Client: The target is an Immunity protein 35 domain-containing protein from Gammaproteobacteria: MSMNLVEAEKIVLSELAKPSISNGIEVGLLTDETIEKDWGWVFFYQSIDFIKSGDFLDMLGGNAPIMINKRTGELIHTGTAYEVNYYIKEYEGSL

The starting antibody Fv, numbered sequentially along each chain, is: VH: QVQLVQSGAEVKKPGASVKVSCKAFGYSFTNRLIHWVRQAPGQGLEWVGWIDPLTGRTNYAQKFQGRVTMTRDTSISTAYMELSRLRSDDTAVYYCARLDTDLKVMDIWGQGTMVTVSS VL: DIQMTQSPSSVSASVGDRVTIACRASESVNNYFNWYQQRPGKAPQLLIYAISNLYSGVPSRFSGSGSGTDFTLTINSLQPEDFATYYCQQTSKGKPTFGGGTKLEIK

Consultant: Every structure and binding effect here is predicted from computer-built interfaces, not measured.

Client: With VH T101S and VL K93I, does the binder attach better?

Consultant: No, it is predicted to attach less well. VH Thr101 rests against target Met59 and Gly61, while VL Lys93 grazes target Leu57. The variant has no reliable pose. Losing threonine's methyl may weaken packing, but either replacement could be responsible.

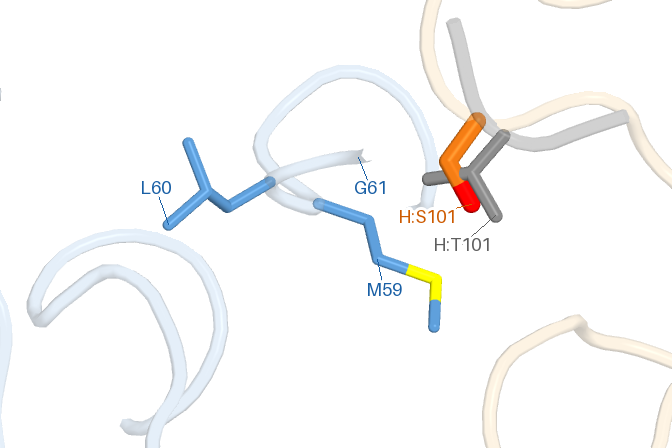
VH T101S beside target Met59, Leu60 and Gly61, with the old side chain gray, the new orange and the target blue. The close-ups each come from a single predicted structure, whose polar contacts are dashed; the discussion ignores those that don't recur across predictions.

Client: Is VH R57Y with VH N59S an upgrade over the running best?

Consultant: No, it's a predicted downgrade. VH Arg57 hydrogen-bonds to the backbone of target Phe50 and Ile51, and VH Asn59 skims target Gly54. The new pose is uncertain, but tyrosine probably cannot stand in for arginine's several hydrogen-bond donors.

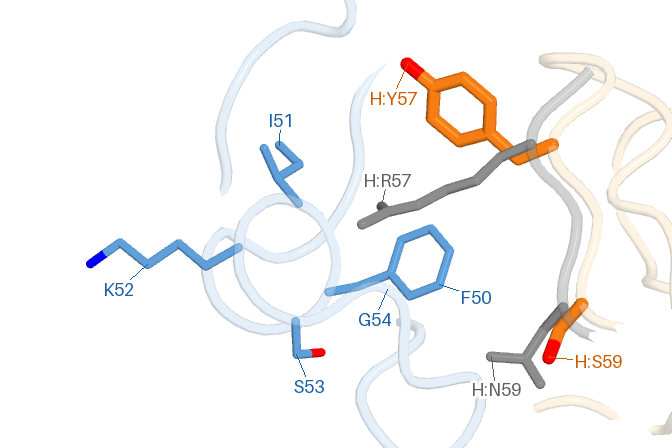
VH R57Y and N59S beside target Phe50 through Gly54.

Client: I'm tempted to drop VH F29Q with VH T101E. Would I miss a better binder?

Consultant: No, drop it; predicted binding declines. VH Phe29 only brushes target Glu83, whereas VH Thr101 meets target Met59 and Gly61, where a charge may be costly to bury. No dependable pose is available to confirm that.

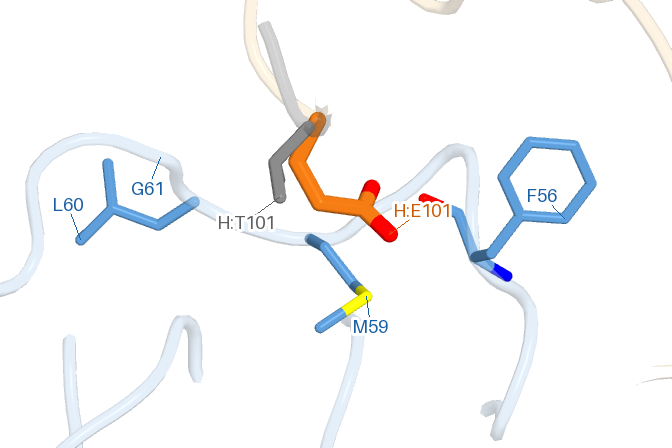
VH T101E, overlaid on the earlier pose, near target Phe56, Met59 and Gly61.

Client: Quick check on VH D52N with VH L99I: gain, loss, or wash?

Consultant: A computed loss. VH Asp52 lightly touches target Phe50, and VH Leu99 lies against target Phe56. Isoleucine branches nearer the backbone and may fit that ring poorly, though the variant's placement is unclear.

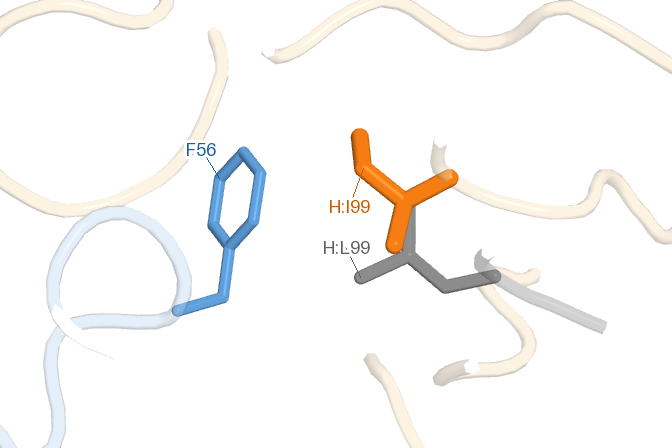
VH L99I beside target Phe56.

Client: Rate VH N31M with VH R32Y as positive, negative, or null for affinity.

Consultant: Strongly positive, by prediction, so this becomes the running best. In CDR-H1, VH Asn31 meets target Thr80; methionine keeps that contact and also reaches target Phe44, plausibly because it is longer and nonpolar. VH Ser28 gains a hydrogen bond to the target's Tyr82 backbone. Neither residue at VH 32 makes steady contact, but an indirect contribution remains possible.

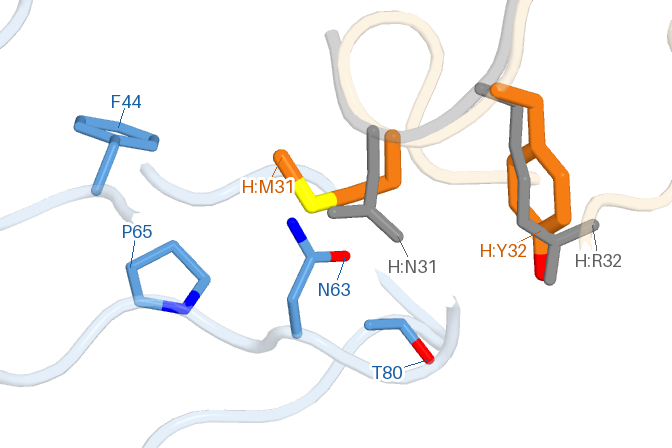
VH N31M and R32Y with target Phe44, Asn63, Pro65 and Thr80.

Client: Does adding VH D102H and VL G94L make it attach better?

Consultant: No, it is expected to attach far less well. VH Asp102 grazes target Gly61, and VL Gly94 skims target Phe56 and Leu57. Larger side chains might crowd these spots, but without a trustworthy pose, such faint contacts explain little.

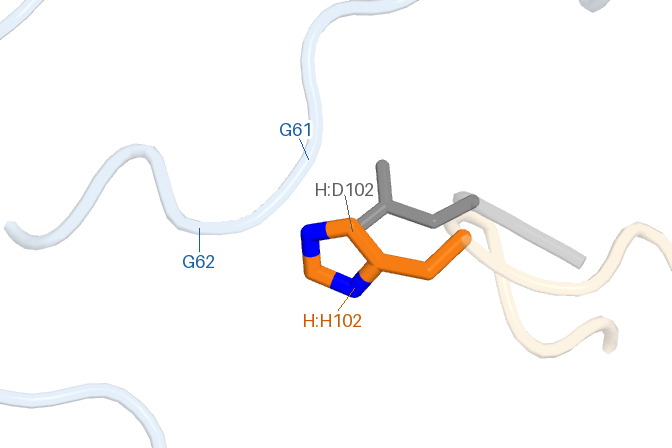
VH D102H, overlaid on the earlier pose, beside target Gly61 and Gly62.

Client: Is VL G94S alone an upgrade?

Consultant: Yes, a predicted upgrade, and it carries forward. Where glycine hardly engages, this CDR-L3 serine hydrogen-bonds to the target's Gly54 backbone and nestles against its Asp55 and Phe56. A small hydroxyl seems to suit this loop. Elsewhere, VH Lys104 gains contact with target Phe56 and a bond to the target's Met59 backbone, while VL Tyr32 meets target Leu57.

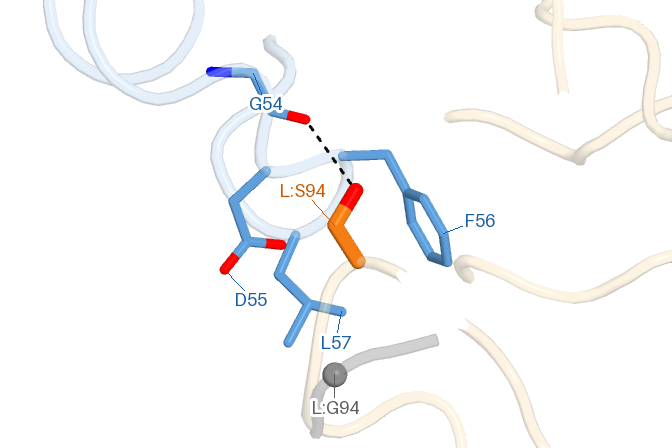
VL G94S beside target Gly54 through Leu57.

Client: Would dropping VL T91S with VL S94K mean missing a better binder?

Consultant: Yes, keep it; modelled binding improves, making it the running best. VL Ser91 retains threonine's contact with target Phe56 and adds Leu57. VL Lys94 bonds to the target backbone at Ser53 instead of Gly54 and stays against Asp55, whose negative charge may suit it. VL 94, VH Trp50 and VH Lys104 all lose contact with target Phe56. Neither replacement can take sole credit.

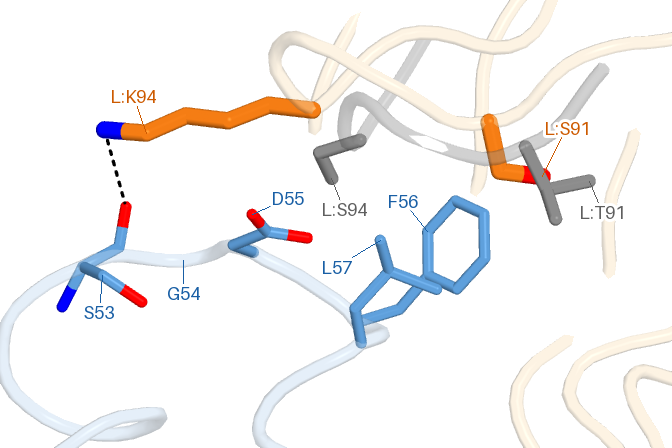
VL S94K and T91S beside target Ser53 through Leu57.

Client: VL S91Y: gain, loss, or wash?

Consultant: A predicted loss. Tyrosine touches target Phe56 and Leu57 as serine does, and VH Trp50 regains target Phe56, but VL Lys94 loses its bond to target Ser53. The bulky ring may shift CDR-L3.

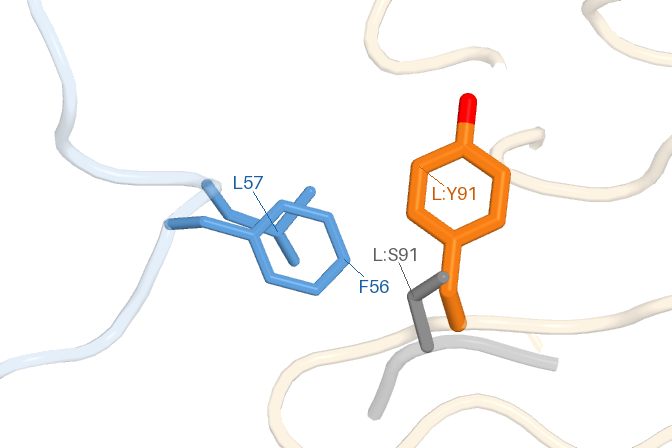
VL S91Y beside target Phe56 and Leu57.

Client: How do you rate VH L54V with VH R57D for affinity?

Consultant: Strongly negative, by prediction, with no settled pose. VH Leu54 leans on target Glu33 and Phe44, which valine may be too short to reach. Aspartate's side chain cannot donate the bonds VH Arg57 makes to the target backbone at Phe50 and Ile51.

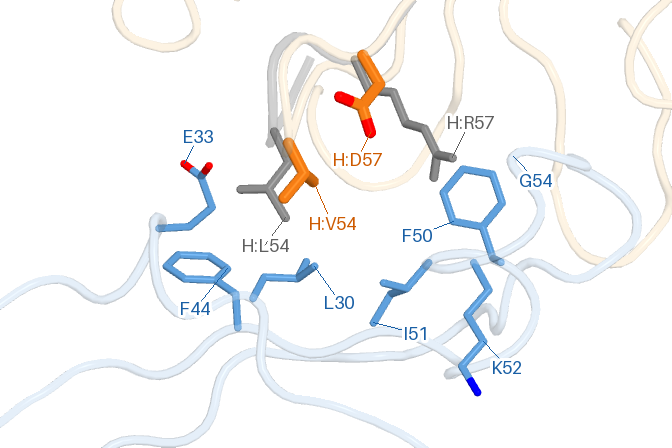
VH L54V and R57D, overlaid on the earlier pose, near target Glu33, Phe44, Phe50 and Ile51.

Client: After VH F29Y and VL P96N, does it attach better?

Consultant: No, predicted binding is about as before, so the running best stays. VH 29 bonds to target Glu83 through its own backbone either way, which may explain the tolerance. VL Asn96 touches target Phe56 as proline does. VH Trp50 and Lys104 regain target Phe56 and VL Lys94 adds target Gly54, but VH Met31 loses target Phe44.

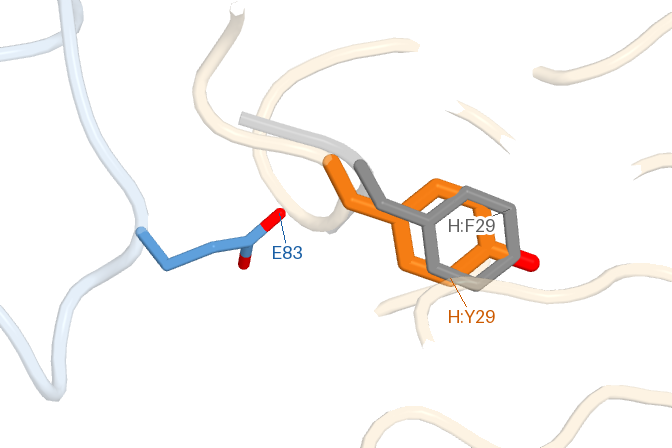
VH F29Y beside target Glu83.

Client: Is VH L54F with VL K94Y an upgrade?

Consultant: No, a large predicted downgrade. VH Phe54 keeps target Glu33 and Phe44 and adds Leu30, while VH Thr30 gains target Glu83. VL Tyr94 lies along target Ser53 through Asp55, but without lysine's hydrogen bond or charge. VH Met31 loses target Phe44, and VH Thr55 loses target Glu33. These losses may outweigh the additions.

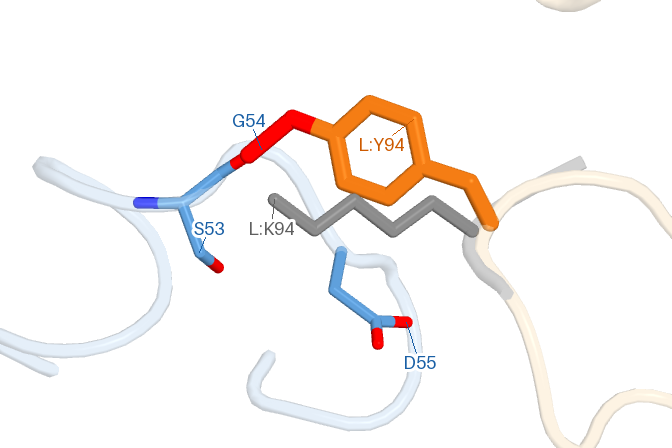
VL K94Y beside target Ser53, Gly54 and Asp55.

Client: If I drop VH S28H with VH T55K, do I miss anything better?

Consultant: No, computed binding falls steeply. VH Ser28 sits against target Thr80 and bonds to the target's Tyr82 backbone, and VH Thr55 contacts target Glu33. The new pose is unresolved; both sites may need small residues, however attractive lysine looks beside glutamate.

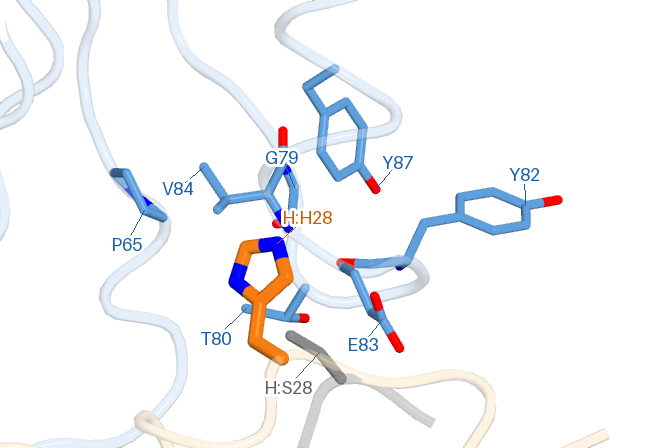
VH S28H near target Thr80, Tyr82 and Glu83.

Client: Gain, loss, or wash for VH S28K with VH L33F?

Consultant: A large predicted loss, with no convincing pose. Lysine may forfeit VH Ser28's hydrogen bond, and phenylalanine may overfill the space VH Leu33 occupies against target Phe56 and Met59.

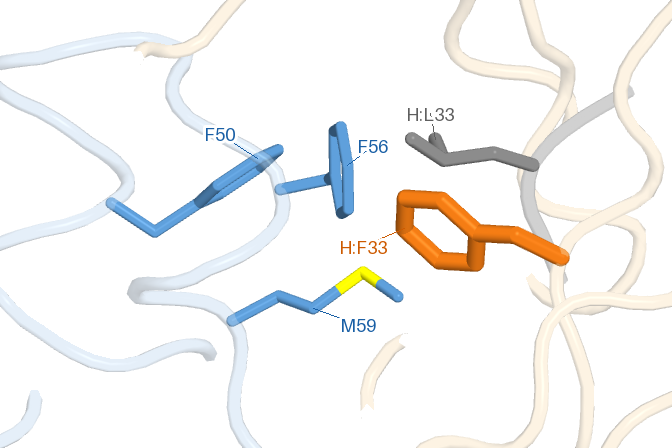
VH L33F beside target Phe50, Phe56 and Met59.

Client: Is VH Y27L with VH L33D positive, negative, or null?

Consultant: Very negative for expected affinity. VH Tyr27 only brushes target Ala81 and Glu83. I suspect the charge replacing VH Leu33 beside the target's nonpolar Phe56 and Met59, but the replacements come together and the pose is unreliable.

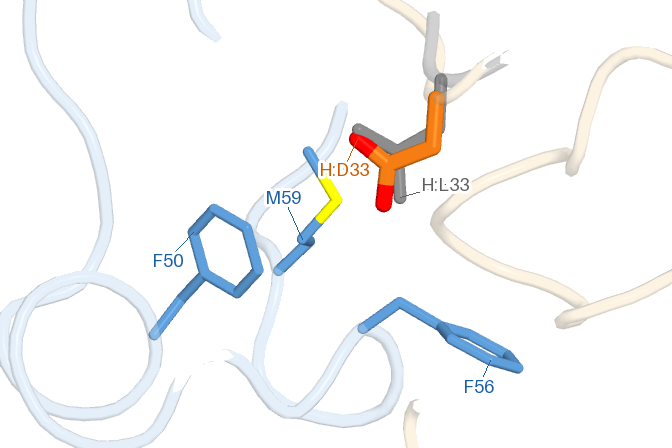
VH L33D, overlaid on the earlier pose, beside target Phe50, Phe56 and Met59.

Client: Does it attach better with VH D52R and VL S91N?

Consultant: No, it is predicted to attach far less well. VH Asp52 grazes target Phe50, and VL Ser91 contacts target Phe56 and Leu57. Reversed charge or added bulk could disturb the fit, but no clear pose shows which.

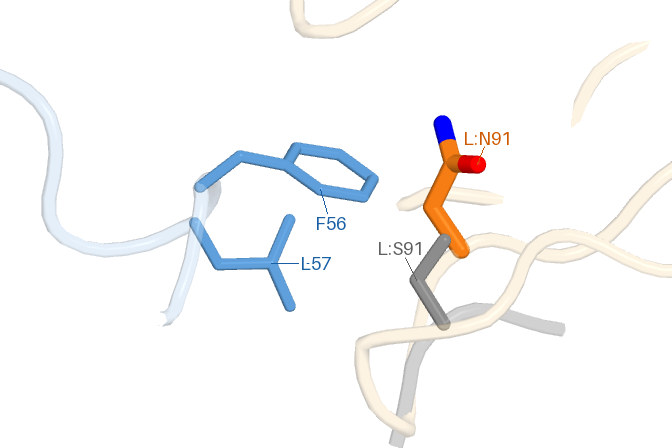
VL S91N beside target Phe56 and Leu57.

Client: Which design is best overall?

Consultant: The one carrying VH N31M and R32Y with VL T91S and G94K, predicted to bind far better than the start, with a confidently modelled interface: VH: QVQLVQSGAEVKKPGASVKVSCKAFGYSFTMYLIHWVRQAPGQGLEWVGWIDPLTGRTNYAQKFQGRVTMTRDTSISTAYMELSRLRSDDTAVYYCARLDTDLKVMDIWGQGTMVTVSS VL: DIQMTQSPSSVSASVGDRVTIACRASESVNNYFNWYQQRPGKAPQLLIYAISNLYSGVPSRFSGSGSGTDFTLTINSLQPEDFATYYCQQSSKKKPTFGGGTKLEIK

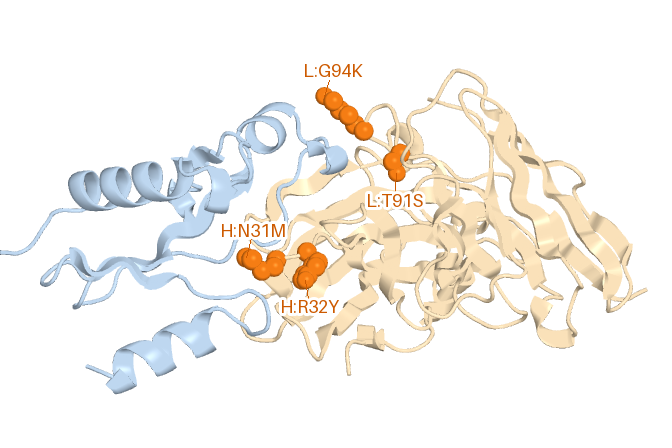
The final complex, with the target pale blue, the binder pale orange and side chains differing from the start as orange spheres.

Client: What does this target want from a binder?

Consultant: The predictions favor snug, largely nonpolar packing around target Phe56 and Met59, supplied by VH Leu33, His35, Leu99 and Thr101 with VL Pro96 and a small residue at VL 91. At target Phe44, they favor aliphatic side chains such as VH Met31 and Leu54.

They also favor hydrogen-bond donors facing the target backbone: VH Ser28, Arg57 and Lys104, and serine or lysine at VL 94.

They disfavor tyrosine at VL 91. On the weaker evidence of paired replacements, they also argue against acids at VH 33, 57 or 101, extra bulk at VH 28 or 33, and leucine or tyrosine at VL 94.